Designing a minibinder against a Psychromonas sulfur transferase

The binder covered a surface of loops and neighbouring helices on a TIGR01244 family sulfur transferase from Psychromonas, a patch mixing charged, small polar and hydrophobic side chains. All structures and binding effects described here were inferred by computation, and none was observed experimentally.

Target sequence: MLQIKPLTNNFSVSPQISLDDLSVIAVLGYKSVINNRPDGETSDQVENNIIKEKCVELGLEYLYLPVVASQITSKDCQGLSHYLSKMPKPIFAFCRTGTRSCLLWLGSAEDKQILECRVQEAKIQGYQFDMDHLVSLMNG

Starting binder sequence: QQALIEAIEDAQDQLEVQLLAARKEARSHSDSGSRRRRRRLRRMMRIIRRILEILSRIADYLRSLQ

Computed backbone of the complex, before any changes:
């Protein structure tokens, strides 16, 4: 079941999606897809190249930007921020549960005031993190 | 079965976030006065990694039943 978690008007996160979910994402008006989940985490996982081929078919811009949750750095967060500023909007990002995509977005906040606002939006969608760790990730 | 897989995946992701936090804390306590705390953190990280491995095997088993 597709579970879209909007964080802003232009950016949403989600758990792992199927190929059929991509057709729905395109119909809903998303223009870009970011895949934050490295290939090979589970045996039933759709590989990124197959997701890319479907995105090309649907006219969705696609970015493979994999991260391992336990190894996310400030540089990874800035990488997401860079692509969020350049890719066609609205943007749909996913990983296993949406947690990594959300964490990257939180750590990309430009200052603590922005981070505090983002934390509230993430909390509404069911994502919570320790504020001190988020500030550390932001400041890098 | 799908609900169980989702709960396991949520737990895995939360534990991985705890690993990230522990790694950052261990690096910030590199001086000699923090040796006991670093040892405790490394032990905790080993336990979390073992739990993640067990959860992965359980989730794989559940997926095989579908």

The 66-residue starting design could not be placed reliably on the target. Each change was made to the incumbent, the best binder so far, and judged against it.

1. E9→D was predicted to be beneficial. The binder now took a defined position, with D9, in its first helix, lying against target R96. The shorter side chain kept a negative charge suited to an arginine neighbour, although this contact alone did not explain the gain. The variant became the incumbent.

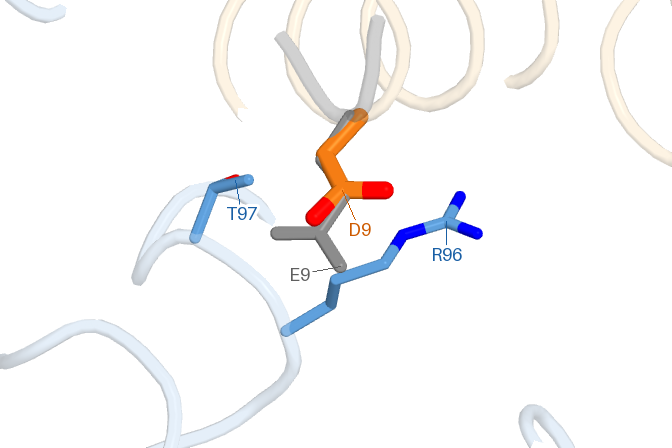
Binder E9→D beside target R96 and T97, with the old side chain gray, the new one orange and target residues blue. The close-ups each come from a single predicted structure, whose polar contacts are dashed; only those that persist from model to model count as bonds in the text.

2. L20→T came out far behind in the prediction. L20, in the first helix, had rested against target S70 and I72; with threonine, the binder had no reliable placement. A smaller, polar residue less suited to helices probably could not replace that packing. Leucine stayed.

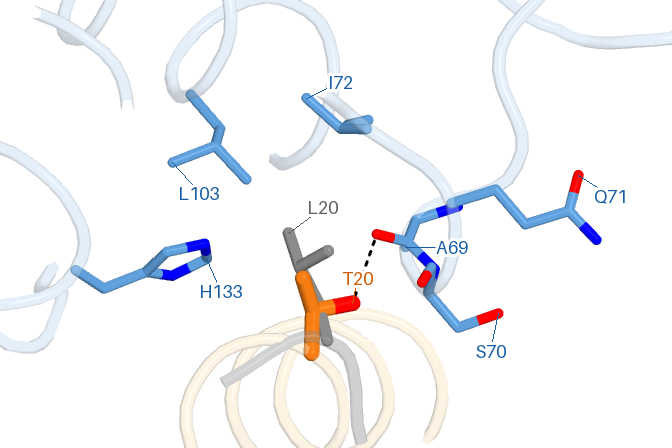
Binder L20→T with target A69, S70, Q71, I72, L103 and H133.

3. K24→M gave a large predicted gain and was carried forward. Lysine had only grazed target I72, S136 and L137, whereas methionine settled against target H133 and L137. A flexible, uncharged side chain plausibly suited this partly hydrophobic patch better. The gain came despite binder E16 losing its packing against target S70.

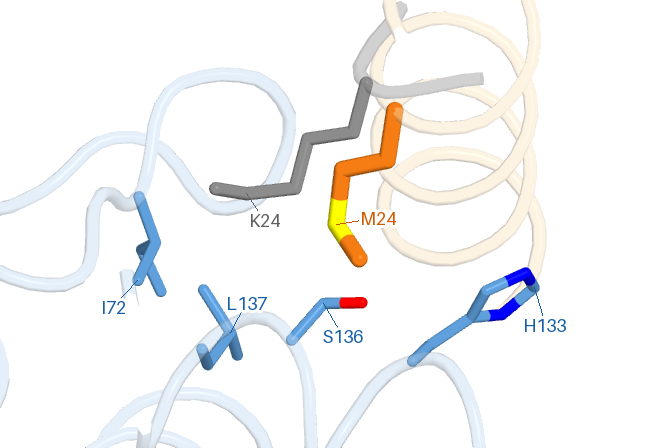
Binder K24→M with target I72, H133, S136 and L137.

4. Q12→Y was predicted to be deleterious and was dropped. Both side chains leaned on target R96, but with tyrosine the salt bridge to that arginine passed from binder D13 to D9, and binder R63 came close to its like charge. The bulky ring may have disturbed a favourable arrangement of charges.

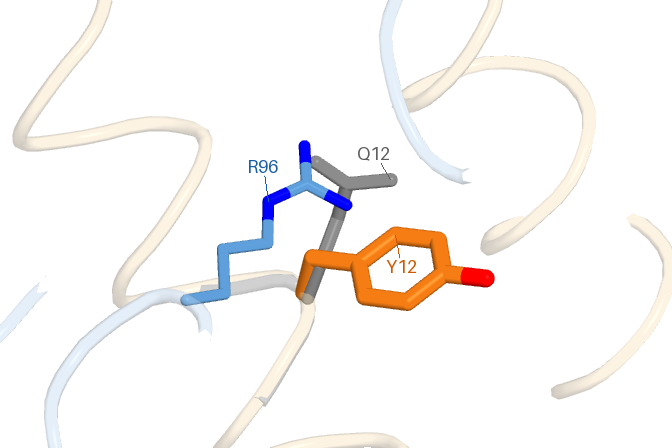
Binder Q12→Y next to target R96.

5. E6→R was predicted to be neutral, and the incumbent stood. Either residue, early in the first helix, only brushed target Q3, which probably explained why reversing the charge mattered so little.

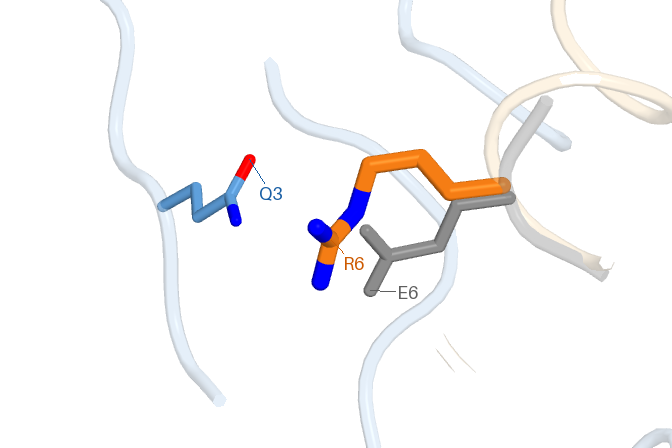
Binder E6→R near target Q3.

6. D9→P brought a predicted loss and was set aside. Proline still touched target R96, but binder L20 lost its packing with target I72, as did binder R63 with target D44. Proline lacks the backbone hydrogen used in helical hydrogen bonds, so a local distortion may have shifted distant contacts.

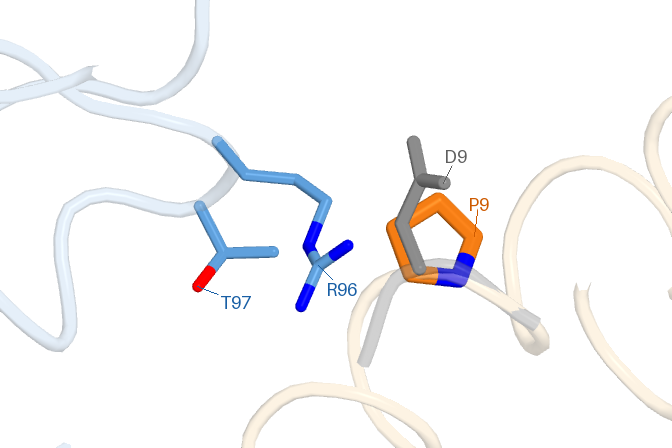
Binder D9→P beside target R96 and T97.

7. D9→E came out level in the prediction. Glutamate lay against target R96 as aspartate had, while binder R63 lost its packing with target D44. The advantage of aspartate in trial 1 did not reappear, perhaps because M24 now helped hold the binder in place. D9 was retained.

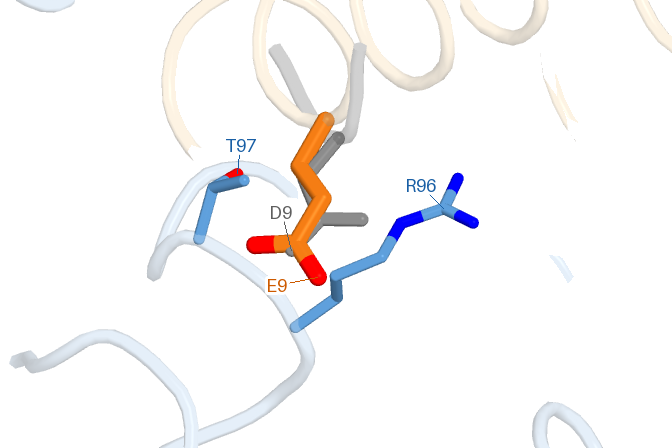
Binder D9→E with target R96 and T97.

8. L20→M was predicted to be harmful. Methionine kept the contact with target S70 but exchanged target I72 for L103. Hydrophobic character alone seemed insufficient, and leucine's branched tip may have fitted the loop better. The incumbent was unchanged.

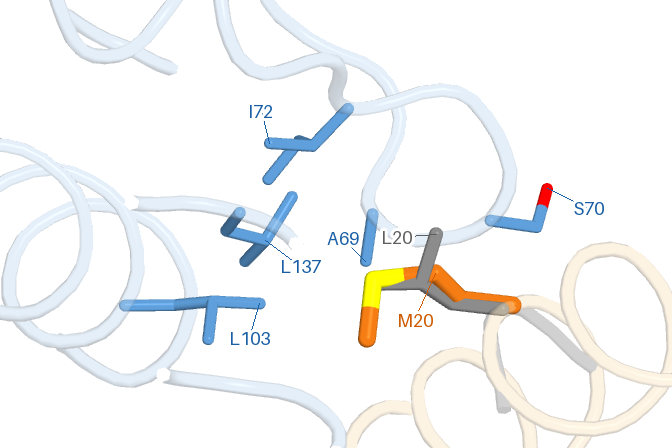
Binder L20→M among target A69, S70, I72, L103 and L137.

9. D10→F was predicted to be harmless but offered no advantage and was not kept. Aspartate had scarcely reached target T97 from the first helix, while phenylalanine packed against it. The added contact apparently counted for little.

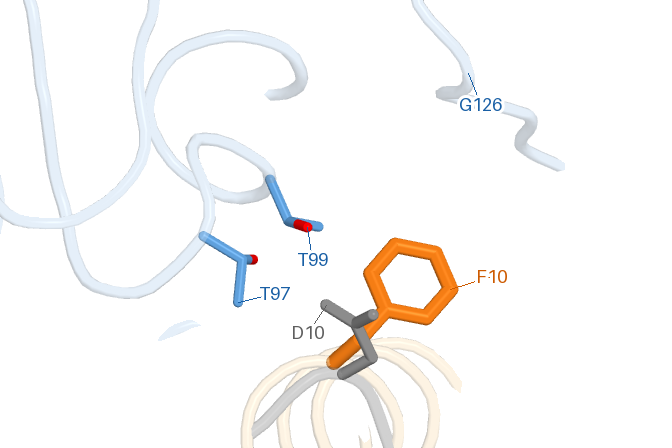
Binder D10→F near target T97, T99 and G126.

10. Q12→M + A21→G was neutral in the prediction, and the pair was not adopted. Methionine preserved glutamine's packing against target R96, while glycine, lacking alanine's methyl group, gave up most of the contact with target H133. Both first-helix changes may have been mild, or their effects may have cancelled.

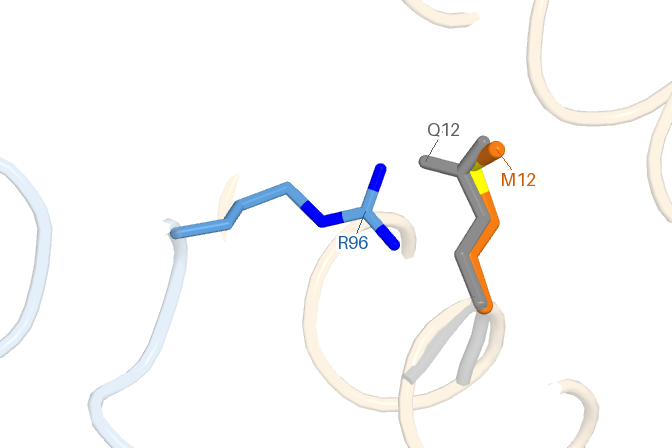
Binder Q12→M next to target R96.

11. Q12→K + D60→K produced a large predicted loss and was discarded. K12 still lay against target R96 but put a positive charge beside it. In the second helix, D60 had skimmed target T42 and S43, and K60 made no lasting contact. Repulsion at position 12 was a plausible cause, though neither change was tested alone.

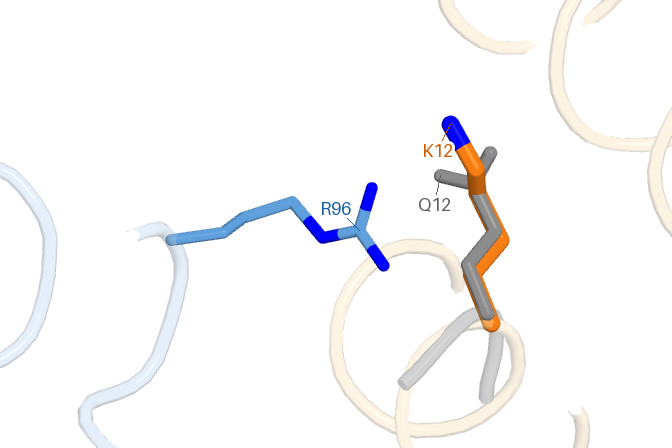
Binder Q12→K next to target R96.

12. E6→D made no appreciable difference to the prediction, so E6 remained. The shorter side chain lost the faint contact with target Q3. Together with trial 5, this suggested a peripheral position.

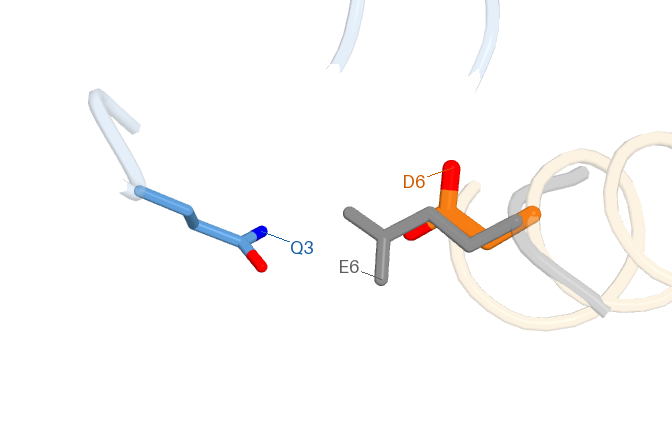
Binder E6→D near target Q3.

13. L20→I was predicted to be strongly deleterious and was rejected. Leucine's packing against target S70 and I72 gave way to an uncertain placement of the whole binder. Isoleucine, like threonine, branches next to the backbone, and both fared far worse than leucine, while unbranched methionine cost less. Side-chain shape therefore seemed important here.

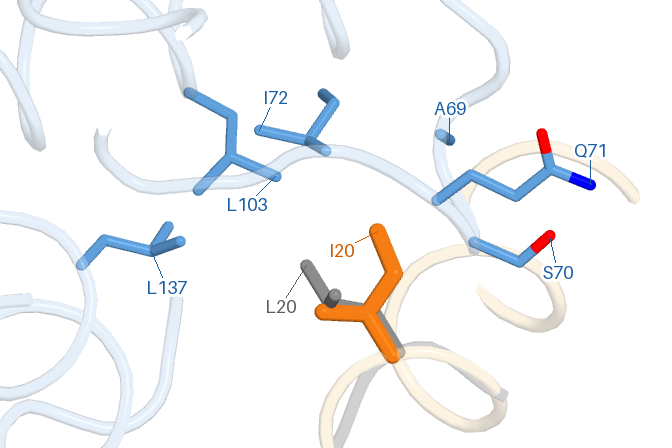
Binder L20→I, overlaid on the earlier design's pose, with target S70, I72, L103 and L137.

14. E16→P fell far behind in the prediction. Glutamate had packed against target A69 and hydrogen-bonded to both the backbone and side chain of target S70; the proline variant could not be positioned with confidence. Proline could not supply those bonds and probably also bent the first helix, two effects this trial could not separate. E16 stayed.

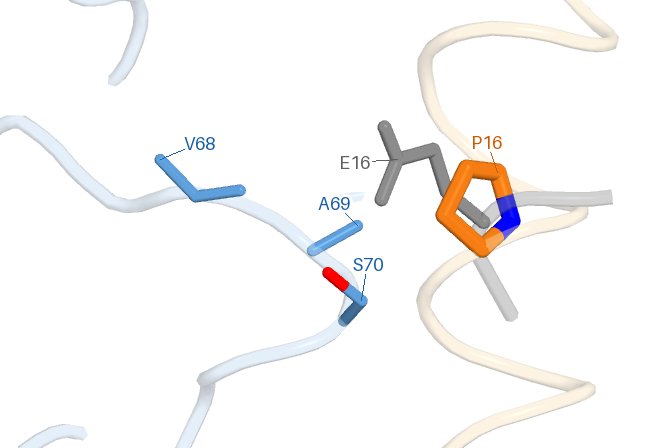
Binder E16→P, overlaid on the earlier design's pose, with target V68, A69 and S70.

15. R23→M led to a large predicted loss, and arginine was kept. From the first helix, R23 had hydrogen-bonded to the backbone of target S70 and I72, whereas methionine hardly met S70. Its side chain has no hydrogen-bond donor, which likely left the loop's carbonyl groups without their partner.

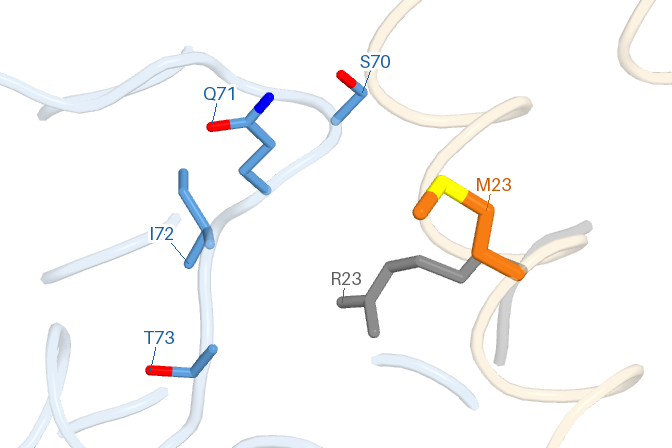
Binder R23→M beside target S70, Q71, I72 and T73.

16. D13→R was predicted to be very harmful and was not retained. Aspartate had formed a salt bridge with target R96, hydrogen-bonded to target T97 and packed against target T97 and T99. With arginine, no dependable binding position emerged. A long, positive side chain probably suited this site in neither size nor charge.

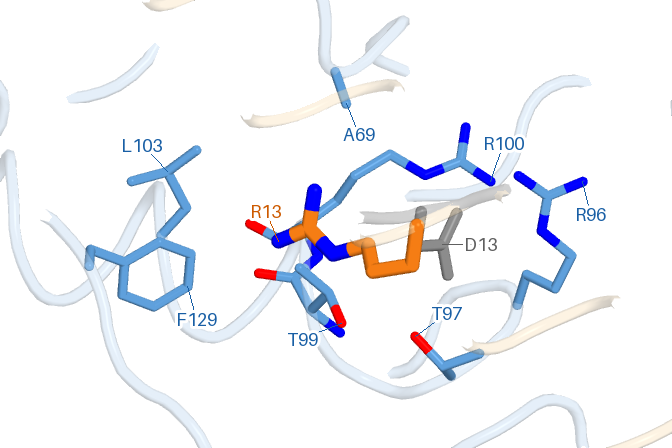
Binder D13→R, overlaid on the earlier design's pose, with target R96, T97, T99 and R100.

17. Q1→L + A21→G came out ahead in the prediction, and both changes entered the incumbent. Position 1, in the binder's terminal loop, made no stable target contact before or after, and glycine again reduced the contact with target H133. The contacts did not explain the gain. A21→G had also been part of a neutral pair in trial 10, and neither change here could be credited alone.

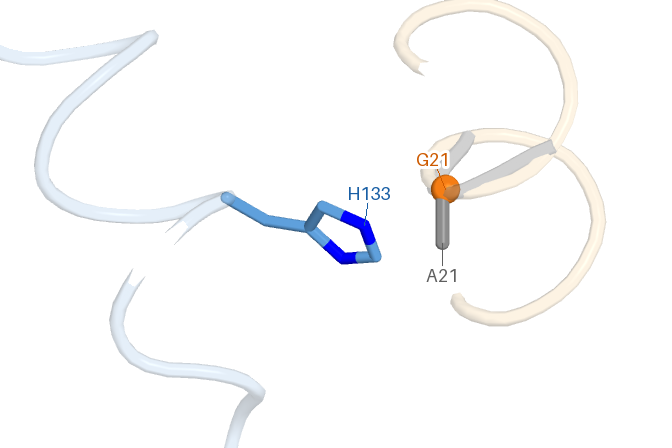
Binder A21→G next to target H133.

18. D9→E, tried on the new incumbent, was predicted to be neutral. Both acids rested against target R96, and binder Q12 gained a hydrogen bond to that arginine without a net benefit. As in trial 7, either side-chain length seemed acceptable, and D9 stayed.

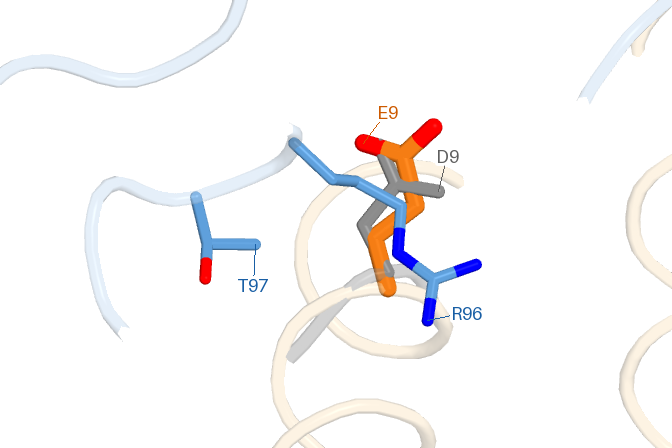
Binder D9→E beside target R96 and T97.

The best design was that of trial 17, carrying Q1→L + E9→D + A21→G + K24→M. It came out far ahead of the start in the prediction and had a confidently modelled interface.

Final binder sequence: LQALIEAIDDAQDQLEVQLLGARMEARSHSDSGSRRRRRRLRRMMRIIRRILEILSRIADYLRSLQ

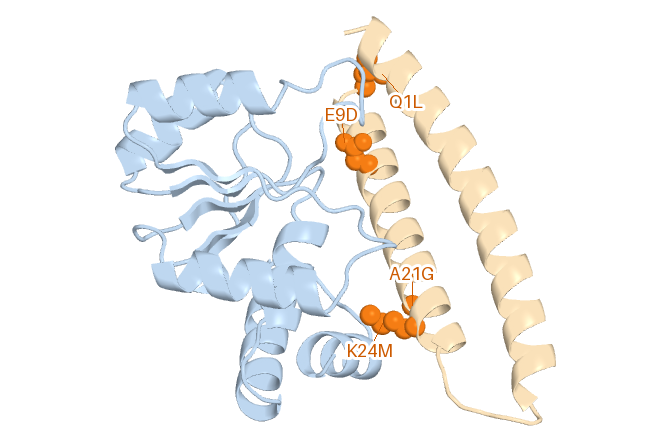
The final complex, with the target pale blue, the binder pale orange and side chains that differ from the start as orange spheres.

The predictions favoured a binder whose first helix carried most of the interface across three parts of the target. Around target R96, T97 and T99, they favoured aspartate at binder position 13, an acid at 9, and an uncharged, flexible residue such as glutamine at 12. Along the target loop from A69 to I72, they favoured the hydrogen-bonding binder residues E16 and R23, with leucine at 20 ahead of every substitute tried. At target H133 and L137, they strongly preferred hydrophobic methionine to lysine at binder position 24.

Other modelled contacts were never tested by a change: binder V17 with target F129, binder L19 with target S70, a hydrogen bond from binder E25 to target H133, and a salt bridge from binder R63, in the second helix, to target D44. Binder positions 6 and 10 tolerated the changes tried. The predictions argued against positive charge facing target R96, a bulky ring at binder position 12, branching next to the backbone at 20, loss of the hydrogen-bond donor at 23, and proline within the first helix.